The target is a nitroreductase from Pseudoclavibacter, or possibly one domain of it: MSEQQTVDAGARRVPTSEPVIDLIAGRWSPRAFSDATVSDATLAAGLEAARLAPSAYNSQPWRFIVGRRGGHVFDRILAHLIPFNQGWARDAAALVLNVAVIEADGRKAPLALYDLGLAVQSLVLQLQASDVASHQISGIDPDALDSEFGLGAGELAGLHAVTVTVIGVPGDPAQLDAGTRERETAPRERLPLDELVLLAD

The starting binder is a 119-residue nanobody: QVQLVESGGGLVQAGGSLRLSCAASGSIFIINVMGWYRQAPGKQRELVAAITSGGETNYADSVKGRFTISRDNAKNTVYLQMNSLKPGDTAVYYCNLAQRLLRKLLQYWGQGTQVTVSS

Co-folded model of the target and the binder:
Amino acid sequence: MSEQQTVDAGARRVPTSEPVIDLIAGRWSPRAFSDATVSDATLAAGLEAARLAPSAYNSQPWRFIVGRRGGHVFDRILAHLIPFNQGWARDAAALVLNVAVIEADGRKAPLALYDLGLAVQSLVLQLQASDVASHQISGIDPDALDSEFGLGAGELAGLHAVTVTVIGVPGDPAQLDAGTRERETAPRERLPLDELVLLAD
Amino acid sequence: QVQLVESGGGLVQAGGSLRLSCAASGSIFIINVMGWYRQAPGKQRELVAAITSGGETNYADSVKGRFTISRDNAKNTVYLQMNSLKPGDTAVYYCNLAQRLLRKLLQYWGQGTQVTVSS
């Protein structure tokens, strides 16, 4: 299966001023996905990597709802993305709804969203090791997703939908609108390191 | 709170052009999506075009190649250039802004501007 119509992962690398491991340097967020599936084992390994992430007081304030293309959970997640994101995310191999435990036992977890980000990035990097790409989206309706899956009620009290991880094998950018296609293939940019480090010894 | 004010609608002959504008004011975050939806009588509201604050675009199939969405982030204004208008483009056009505040999706709608395309 030729990948002549997919974006070369090497071509998406950002120039670095310091040595960086290949998984991090090569990771990017496509919007175009092929129709290739992602194996159960690959998804499970990604979720296992998320499970091992650090958290405040080892509170592990993350939960995941996993939908695979063709399944009912996938369709239920997709229905509550904003229309802009529905247009391209429908082609993904999987959608993972990232859920935070924002309150437990009557106490708020103020670092839950930060900790969720650590787990999601571990998921992302593990998938990248199997040449599976992902795209984080905030353009969803969290209240509708909470209602859809019963989050915030009963045994799921204190749980709240936060973001969706769109998962798939990169596809041909030609399937995207022209403006989005141009951005998908343009060189990626990052702020220089000296702008990010505000103070150092 | 965000307010959206649309302008530029009107009556135009088939094949003509119109440019819609929508100025947003209020608490507008760095990351948002602005766009245009339309609703014809008896029909459901449908997405026409949307553009992210980063410049990524999405168009309905029915308007691709004829409509162009753009935005001026400094003015928080989105534009819809509508060329080669057809009678089927007749609708009320609504401006939309969507943005996230941590755990919530915040959406705002304009009051709508009528576009009528005569044959």
């Amino acid at each position: 299966m030729s990948e002549q119509q997919t974006v070369d992962a090497g071509a998406r690398r950002v120039p670095t001023s310091e040595p960086v491991i290949d998984l991090i340097a090569g990771r990017w967020s496509p919007r175009a996905f092929s129709d290739a599936t992602v194996s159960d084992a690959t998804l499970a390994a990604g979720l296992e990597a998320a499970r091992l992430a650090p958290s405040a007081y080892n509170s592990q304030p993350w939960r995941f709802i996993v939908g695979r293309r063709g399944g009912h959970v996938f369709d239920r997640i997709l229905a509550h993305l904003i229309p802009f994101n529905q247009g391209w995310a429908r082609d993904a191999a999987a959608l993972v709804l990232n859920v935070a435990v924002i309150e437990a036992d009557g106490r708020k977890a103020p670092l839950a969203l930060y900790d969720l980000g650590l787990a999601v990035q571990s998921l992302v990097l593990q998938l990248q090791a199997s040449d599976v790409a992902s795209h984080q989206i905030s353009g969803i309706d969290p209240d509708a997703l909470d209602s859809e899956f019963g989050l915030g009620a009963g045994e799921l009290a204190g749980l709240h939908a936060v973001t969706v991880t769109v998962i798939g094998v990169p596809g041909d950018p030609a399937q995207l609108d022209a403006g989005t296609r141009e951005r998908e293939t343009a060189p990626r940019e990052r702020l220089p390191l000296d702008e990010l480090v505000l103070l150092a010894d | 709170q965000v307010q959206l004010v649309e302008s530029g609608g009107g009556l135009v002959q088939a094949g003509g052009s119109l440019r819609l504008s929508c100025a947003a004011s209020g608490s507008i975050f760095i990351i948002n999506v602005m766009g245009w939806y339309r609703q014809a009588p008896g029909k459901q509201r449908e997405l026409v075009a949307a553009i992210t604050s980063g410049g990524e675009t999405n168009y309905a199939d029915s308007v691709k190649g004829r409509f162009t969405i753009s935005r001026d982030n400094a003015k928080n204004t989105v534009y819809l250039q509508m060329n080669s208008l057809k009678p089927g483009d007749t609708a009320v056009y609504y401006c939309n802004l969507a943005q996230r505040l941590l755990r919530k999706l915040l959406q705002y709608w304009g009051q709508g501007t009528q576009v009528t395309v005569s044959s």

Residues are numbered sequentially along each chain, not by an antibody scheme. Every structure and binding outcome here is a computed prediction, with no experimental measurement behind it.

The nanobody's V33, Y37, L47, A50, T52 and N58 gather around the target's hydrophobic I82, P83 and F84. CDR2 also reaches the target's R31, D177, T180 and R183, and framework K64 pairs with that same D177. CDR3 lies against the target's S138, D141 to D143, I102, H160 and V162.

## Round 1: L105F

L105F, in CDR3, makes predicted binding much weaker. The leucine packs against the target's I82 and D141, whereas the phenylalanine variant cannot be placed with confidence. A rigid ring may be too bulky for this space.

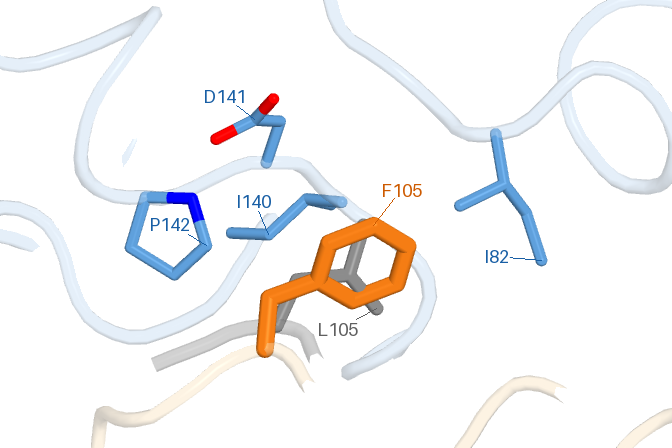
L105F near the target's I82 and D141, with the old side chain gray, the new one orange and target residues blue. In every panel, a dashed line is a polar contact in that particular model; the discussion ignores those that don't recur across predictions.

## Round 2: E56H

E56H, in CDR2, comes out about level in the prediction. Histidine keeps the packing against the target's R31 and R183 but loses the salt bridge to R31. Elsewhere, the binder's R103 gains a hydrogen bond to target H160, which may offset the loss. Glutamate stays.

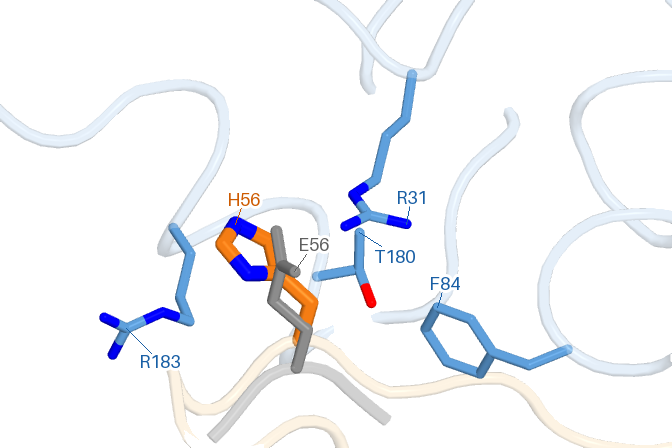
E56H with the target's R31, F84, T180 and R183.

## Round 3: R103G

With R103G, predicted binding is far weaker. This CDR3 arginine rests on the target's I102 and H160, and its backbone hydrogen-bonds to H160. The variant has no reliable pose, perhaps because glycine both removes the packing and loosens the loop.

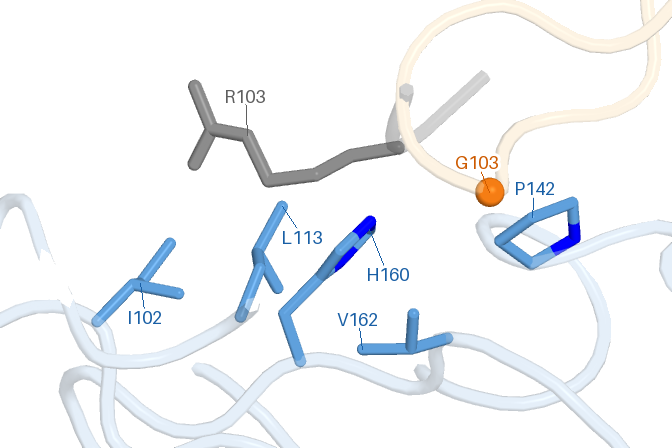
R103G laid onto the earlier pose, near the target's I102 and H160.

## Round 4: R100K

R100K, also in CDR3, falls far behind in the prediction. Arginine hydrogen-bonds to the target backbone at S138 and V162 and packs on S138 and P142. Lysine leaves the pose uncertain despite keeping the charge, possibly because its single amine cannot span both backbone sites.

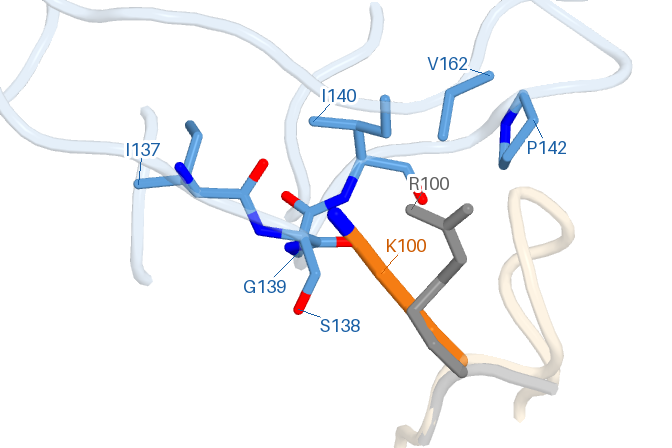
R100K laid onto the earlier pose, near the target's S138, P142 and V162.

## Round 5: Y59R

Y59R, in CDR2, makes predicted binding stronger. Arginine keeps the tyrosine's backbone hydrogen bond and packing with target D177 and adds a salt bridge to it, a likely source of the gain. The binder's T57 also picks up packing and a hydrogen bond with target G179. Y59R is carried forward.

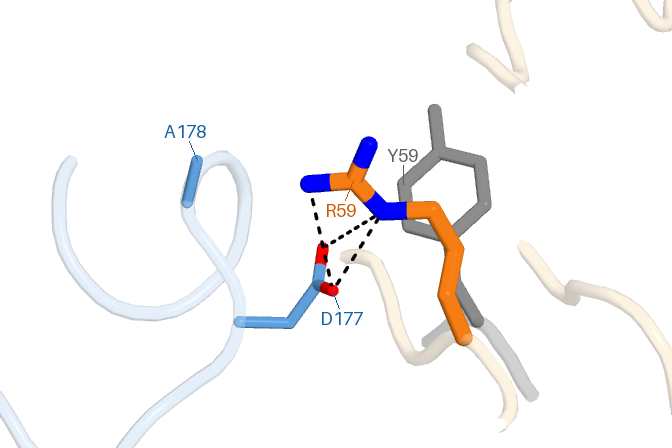
Y59R beside the target's D177 and A178.

## Round 6: R100S

R100S comes out ahead of the best design so far in the prediction. Serine gives up the arginine's contacts with target V162 and P142, but keeps the hydrogen bond to the S138 backbone and packs on that residue. The binder's R103 now reaches target L113, suggesting that a compact polar side chain lets CDR3 settle better. R100S joins Y59R.

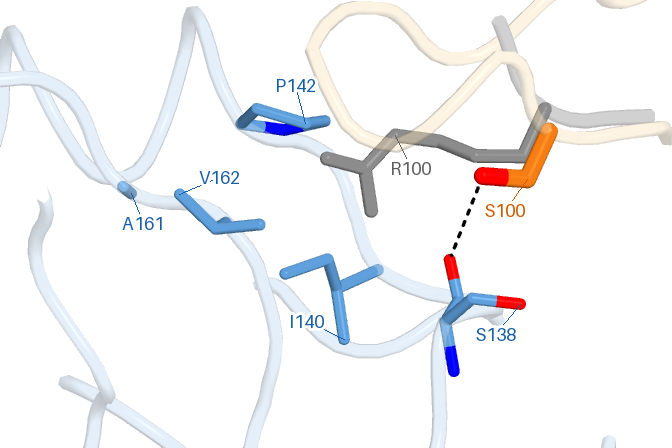
R100S with the target's S138, P142 and V162.

## Round 7: E56H

On this updated design, E56H makes predicted binding weaker. Histidine still packs on the target's R31, T180 and R183, but trades the R31 salt bridge for a hydrogen bond. The same mutation was neutral in round 2, so the value of the charge pair seems to depend on the rest of the interface.

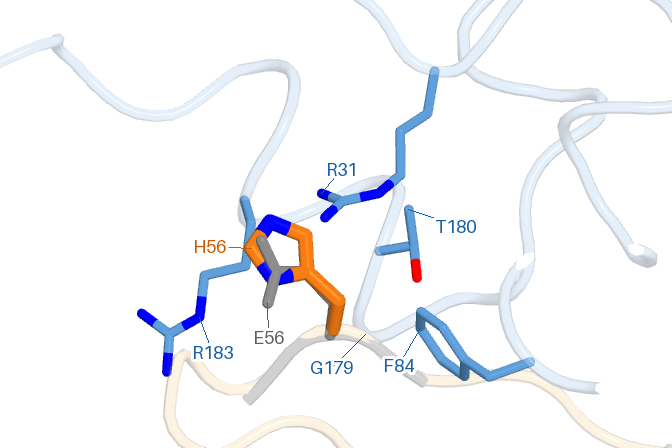
E56H with the target's R31, G179, T180 and R183.

## Round 8: E56R

Predicted binding is much weaker with E56R. The glutamate's salt bridge gives way to a positive charge where the target presents R31 and R183. Repulsion is a plausible reason why no dependable pose emerges.

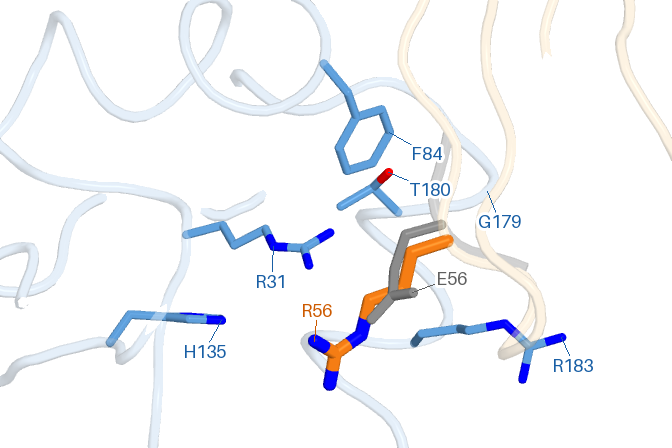
E56R near the target's R31, T180 and R183.

## Round 9: E56Y

E56Y comes out behind in the prediction. Tyrosine packs on the same target residues as glutamate, R31, T180 and R183, but forms no salt bridge. Covering this surface apparently does not make up for the missing charge.

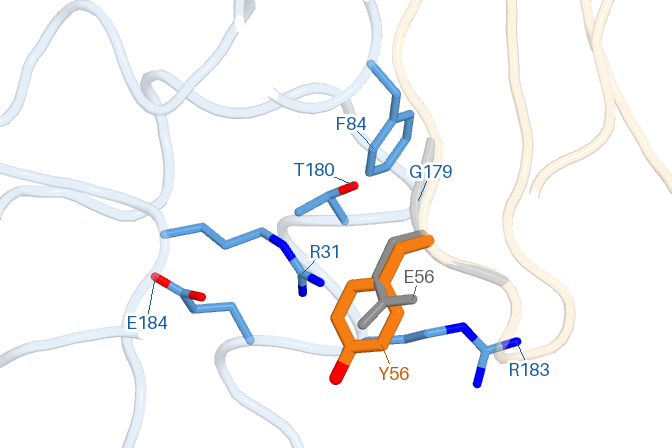
E56Y among the target's R31, T180, R183 and E184.

## Round 10: T57R

T57R, in CDR2, weakens predicted binding. Threonine hydrogen-bonds to the target's D177 and G179 backbone, and packs on G179. Arginine retains only the bond from its own backbone to target T180, and the binder's R59 stops packing on D177. A short hydroxyl side chain seems to fit here better than another positive charge.

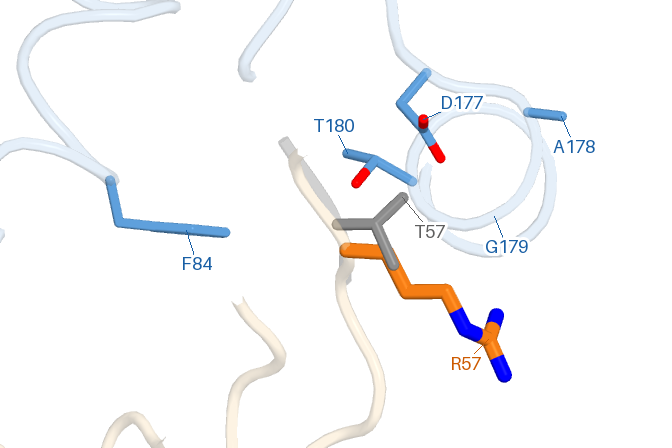
T57R with the target's D177, G179 and T180.

## Round 11: V33S

V33S, in CDR1, trails far behind in the prediction. Valine sits against the target's I82 and F84, and with serine the complex is no longer confidently modelled. A small polar group is probably a poor partner for these hydrophobic side chains.

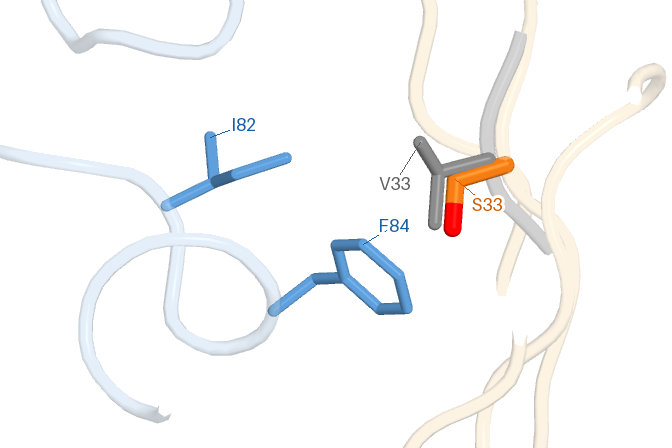
V33S near the target's I82 and F84.

## Round 12: L102R

L102R, in CDR3, leaves predicted binding far weaker. The leucine only grazes the target around S138, P142 and A161 to T163, and arginine makes no lasting contact. The binder also loses S100's packing on target S138 and R103's backbone bond to target H160, so leucine may help to position its neighbours.

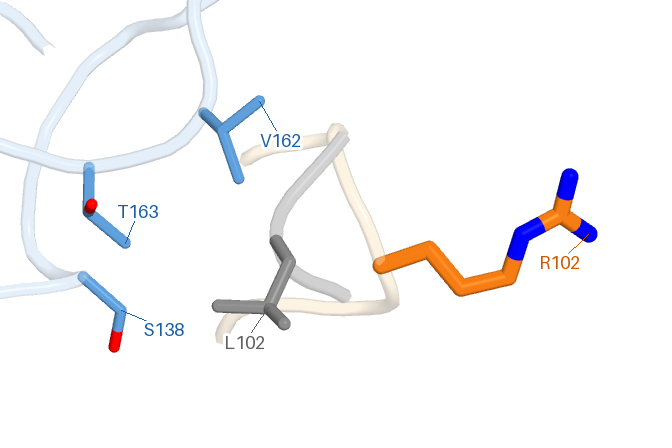
L102R near the target's S138, V162 and T163.

## Round 13: L102Y

Predicted binding is weaker with L102Y. Tyrosine also finds no stable contact, and the binder's R103 loses its packing on target L113 and H160 along with its backbone bond to H160. Both larger replacements appear to disturb the loop's fit.

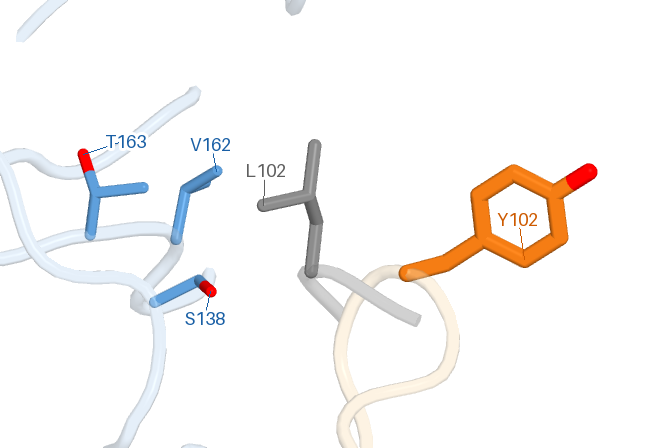
L102Y near the target's S138, V162 and T163.

## Round 14: A50G

A50G, in CDR2, comes out ahead in the prediction. Alanine packs against target F84, while glycine hardly reaches it, so the contacts do not explain the gain. Removing the methyl group might give the ring more room. A50G is kept alongside Y59R and R100S.

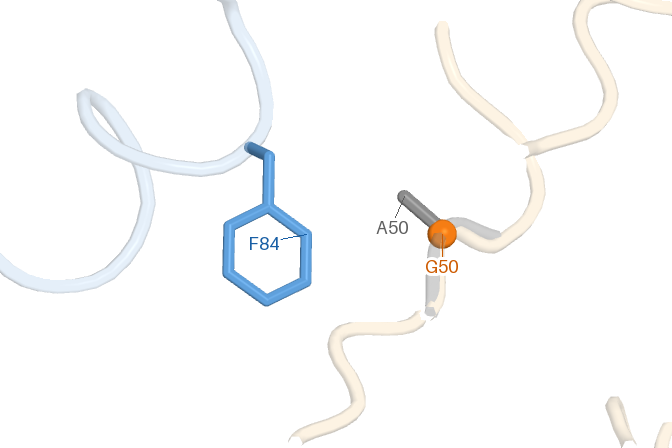
A50G beside the target's F84.

## Round 15: S100H

With S100H, predicted binding is much weaker than for the best design so far. Histidine keeps the serine's contacts with target S138, adds a hydrogen bond to the I140 backbone and packs on G139. These extra contacts do not account for the drop, though the ring may fit awkwardly.

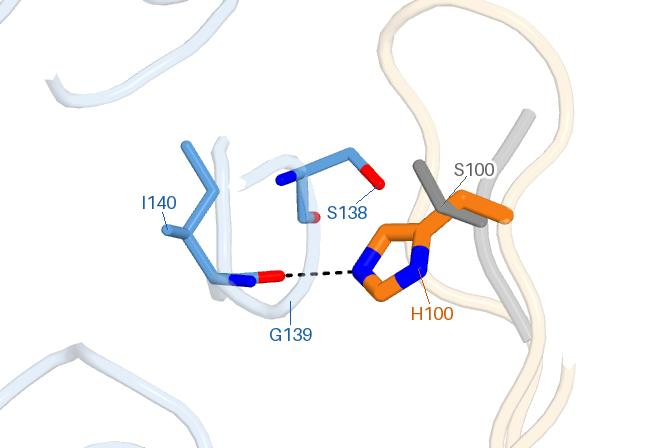
S100H with the target's S138, G139 and I140.

## Round 16: S100G

S100G lands behind in the prediction. Glycine loses the hydrogen bond and packing with target S138, and the binder's R103 comes off target L113. Serine's advantage therefore seems to involve its hydroxyl as well as its small size.

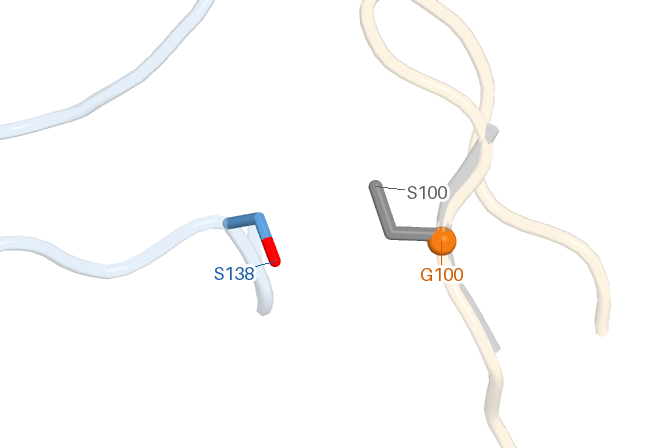
S100G near the target's S138.

## Round 17: V33I

V33I leaves predicted binding essentially unchanged. Isoleucine packs on target F84 but no longer on I82. Set beside V33S, this suggests that hydrophobic character matters more here than exact shape. Valine stays.

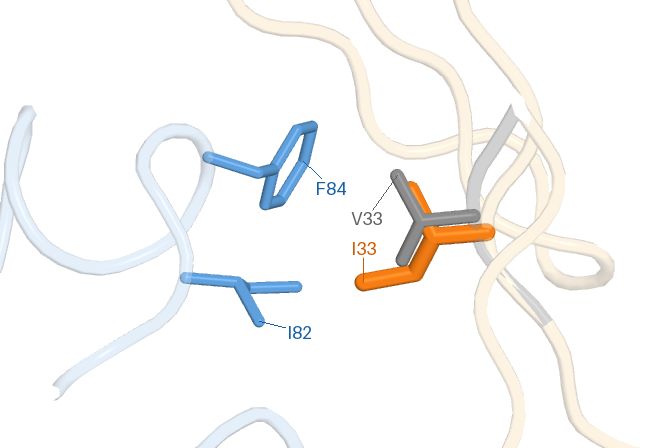
V33I with the target's I82 and F84.

## Round 18: E56K

E56K makes predicted binding weaker. Lysine preserves the packing on the target's R31, T180 and R183, but replaces the salt bridge with a like charge close to R31, which probably repels it. The binder's R59 also loses its backbone bond to target D177.

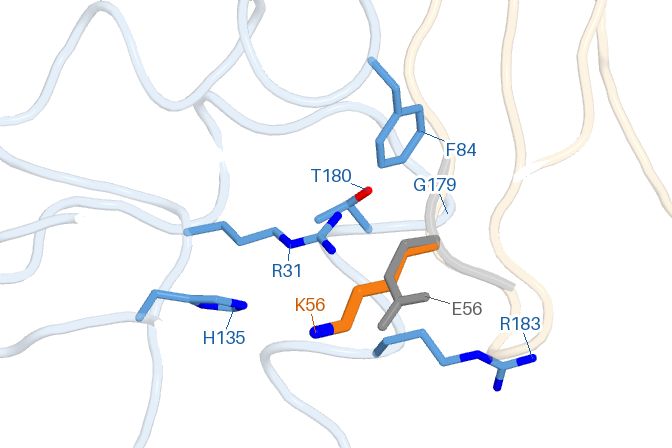
E56K near the target's R31, T180 and R183.

## The final design

The best design overall carries A50G, Y59R and R100S: QVQLVESGGGLVQAGGSLRLSCAASGSIFIINVMGWYRQAPGKQRELVAGITSGGETNRADSVKGRFTISRDNAKNTVYLQMNSLKPGDTAVYYCNLAQSLLRKLLQYWGQGTQVTVSS

It comes out far ahead of the starting nanobody in the prediction, and its interface is modelled with confidence.

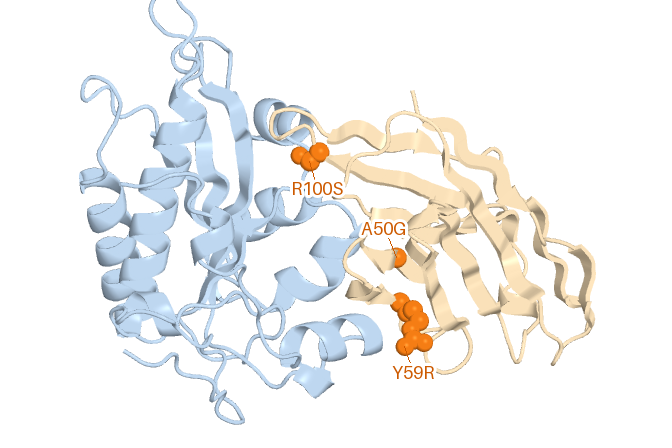
The final complex, with the target pale blue, the binder pale orange and the side chains that differ from the start as orange spheres.

## What this target wants

At the target's I82, P83 and F84, the predictions favor hydrophobic cover: valine or isoleucine at binder position 33, rather than serine, and glycine over alanine at 50. The binder's Y37, L47, T52 and N58 complete this patch, though they were not varied.

Along CDR2, they favor complementary charges, with glutamate at 56 facing target R31 and arginine at 59 facing target D177. Between them, threonine at 57 supplies short hydrogen bonds. Positive residues at 56 and arginine at 57 are best avoided.

In CDR3, they favor serine at 100 bonding to the target's S138 backbone, arginine at 103 resting on target L113 and H160, and leucines at 102 and 105. The binder's K104, also unvaried, pairs with target D143. The modelled loop fares poorly with larger residues at 102 or 105, glycine at 100 or 103, and lysine or histidine at 100, even when a replacement adds contacts.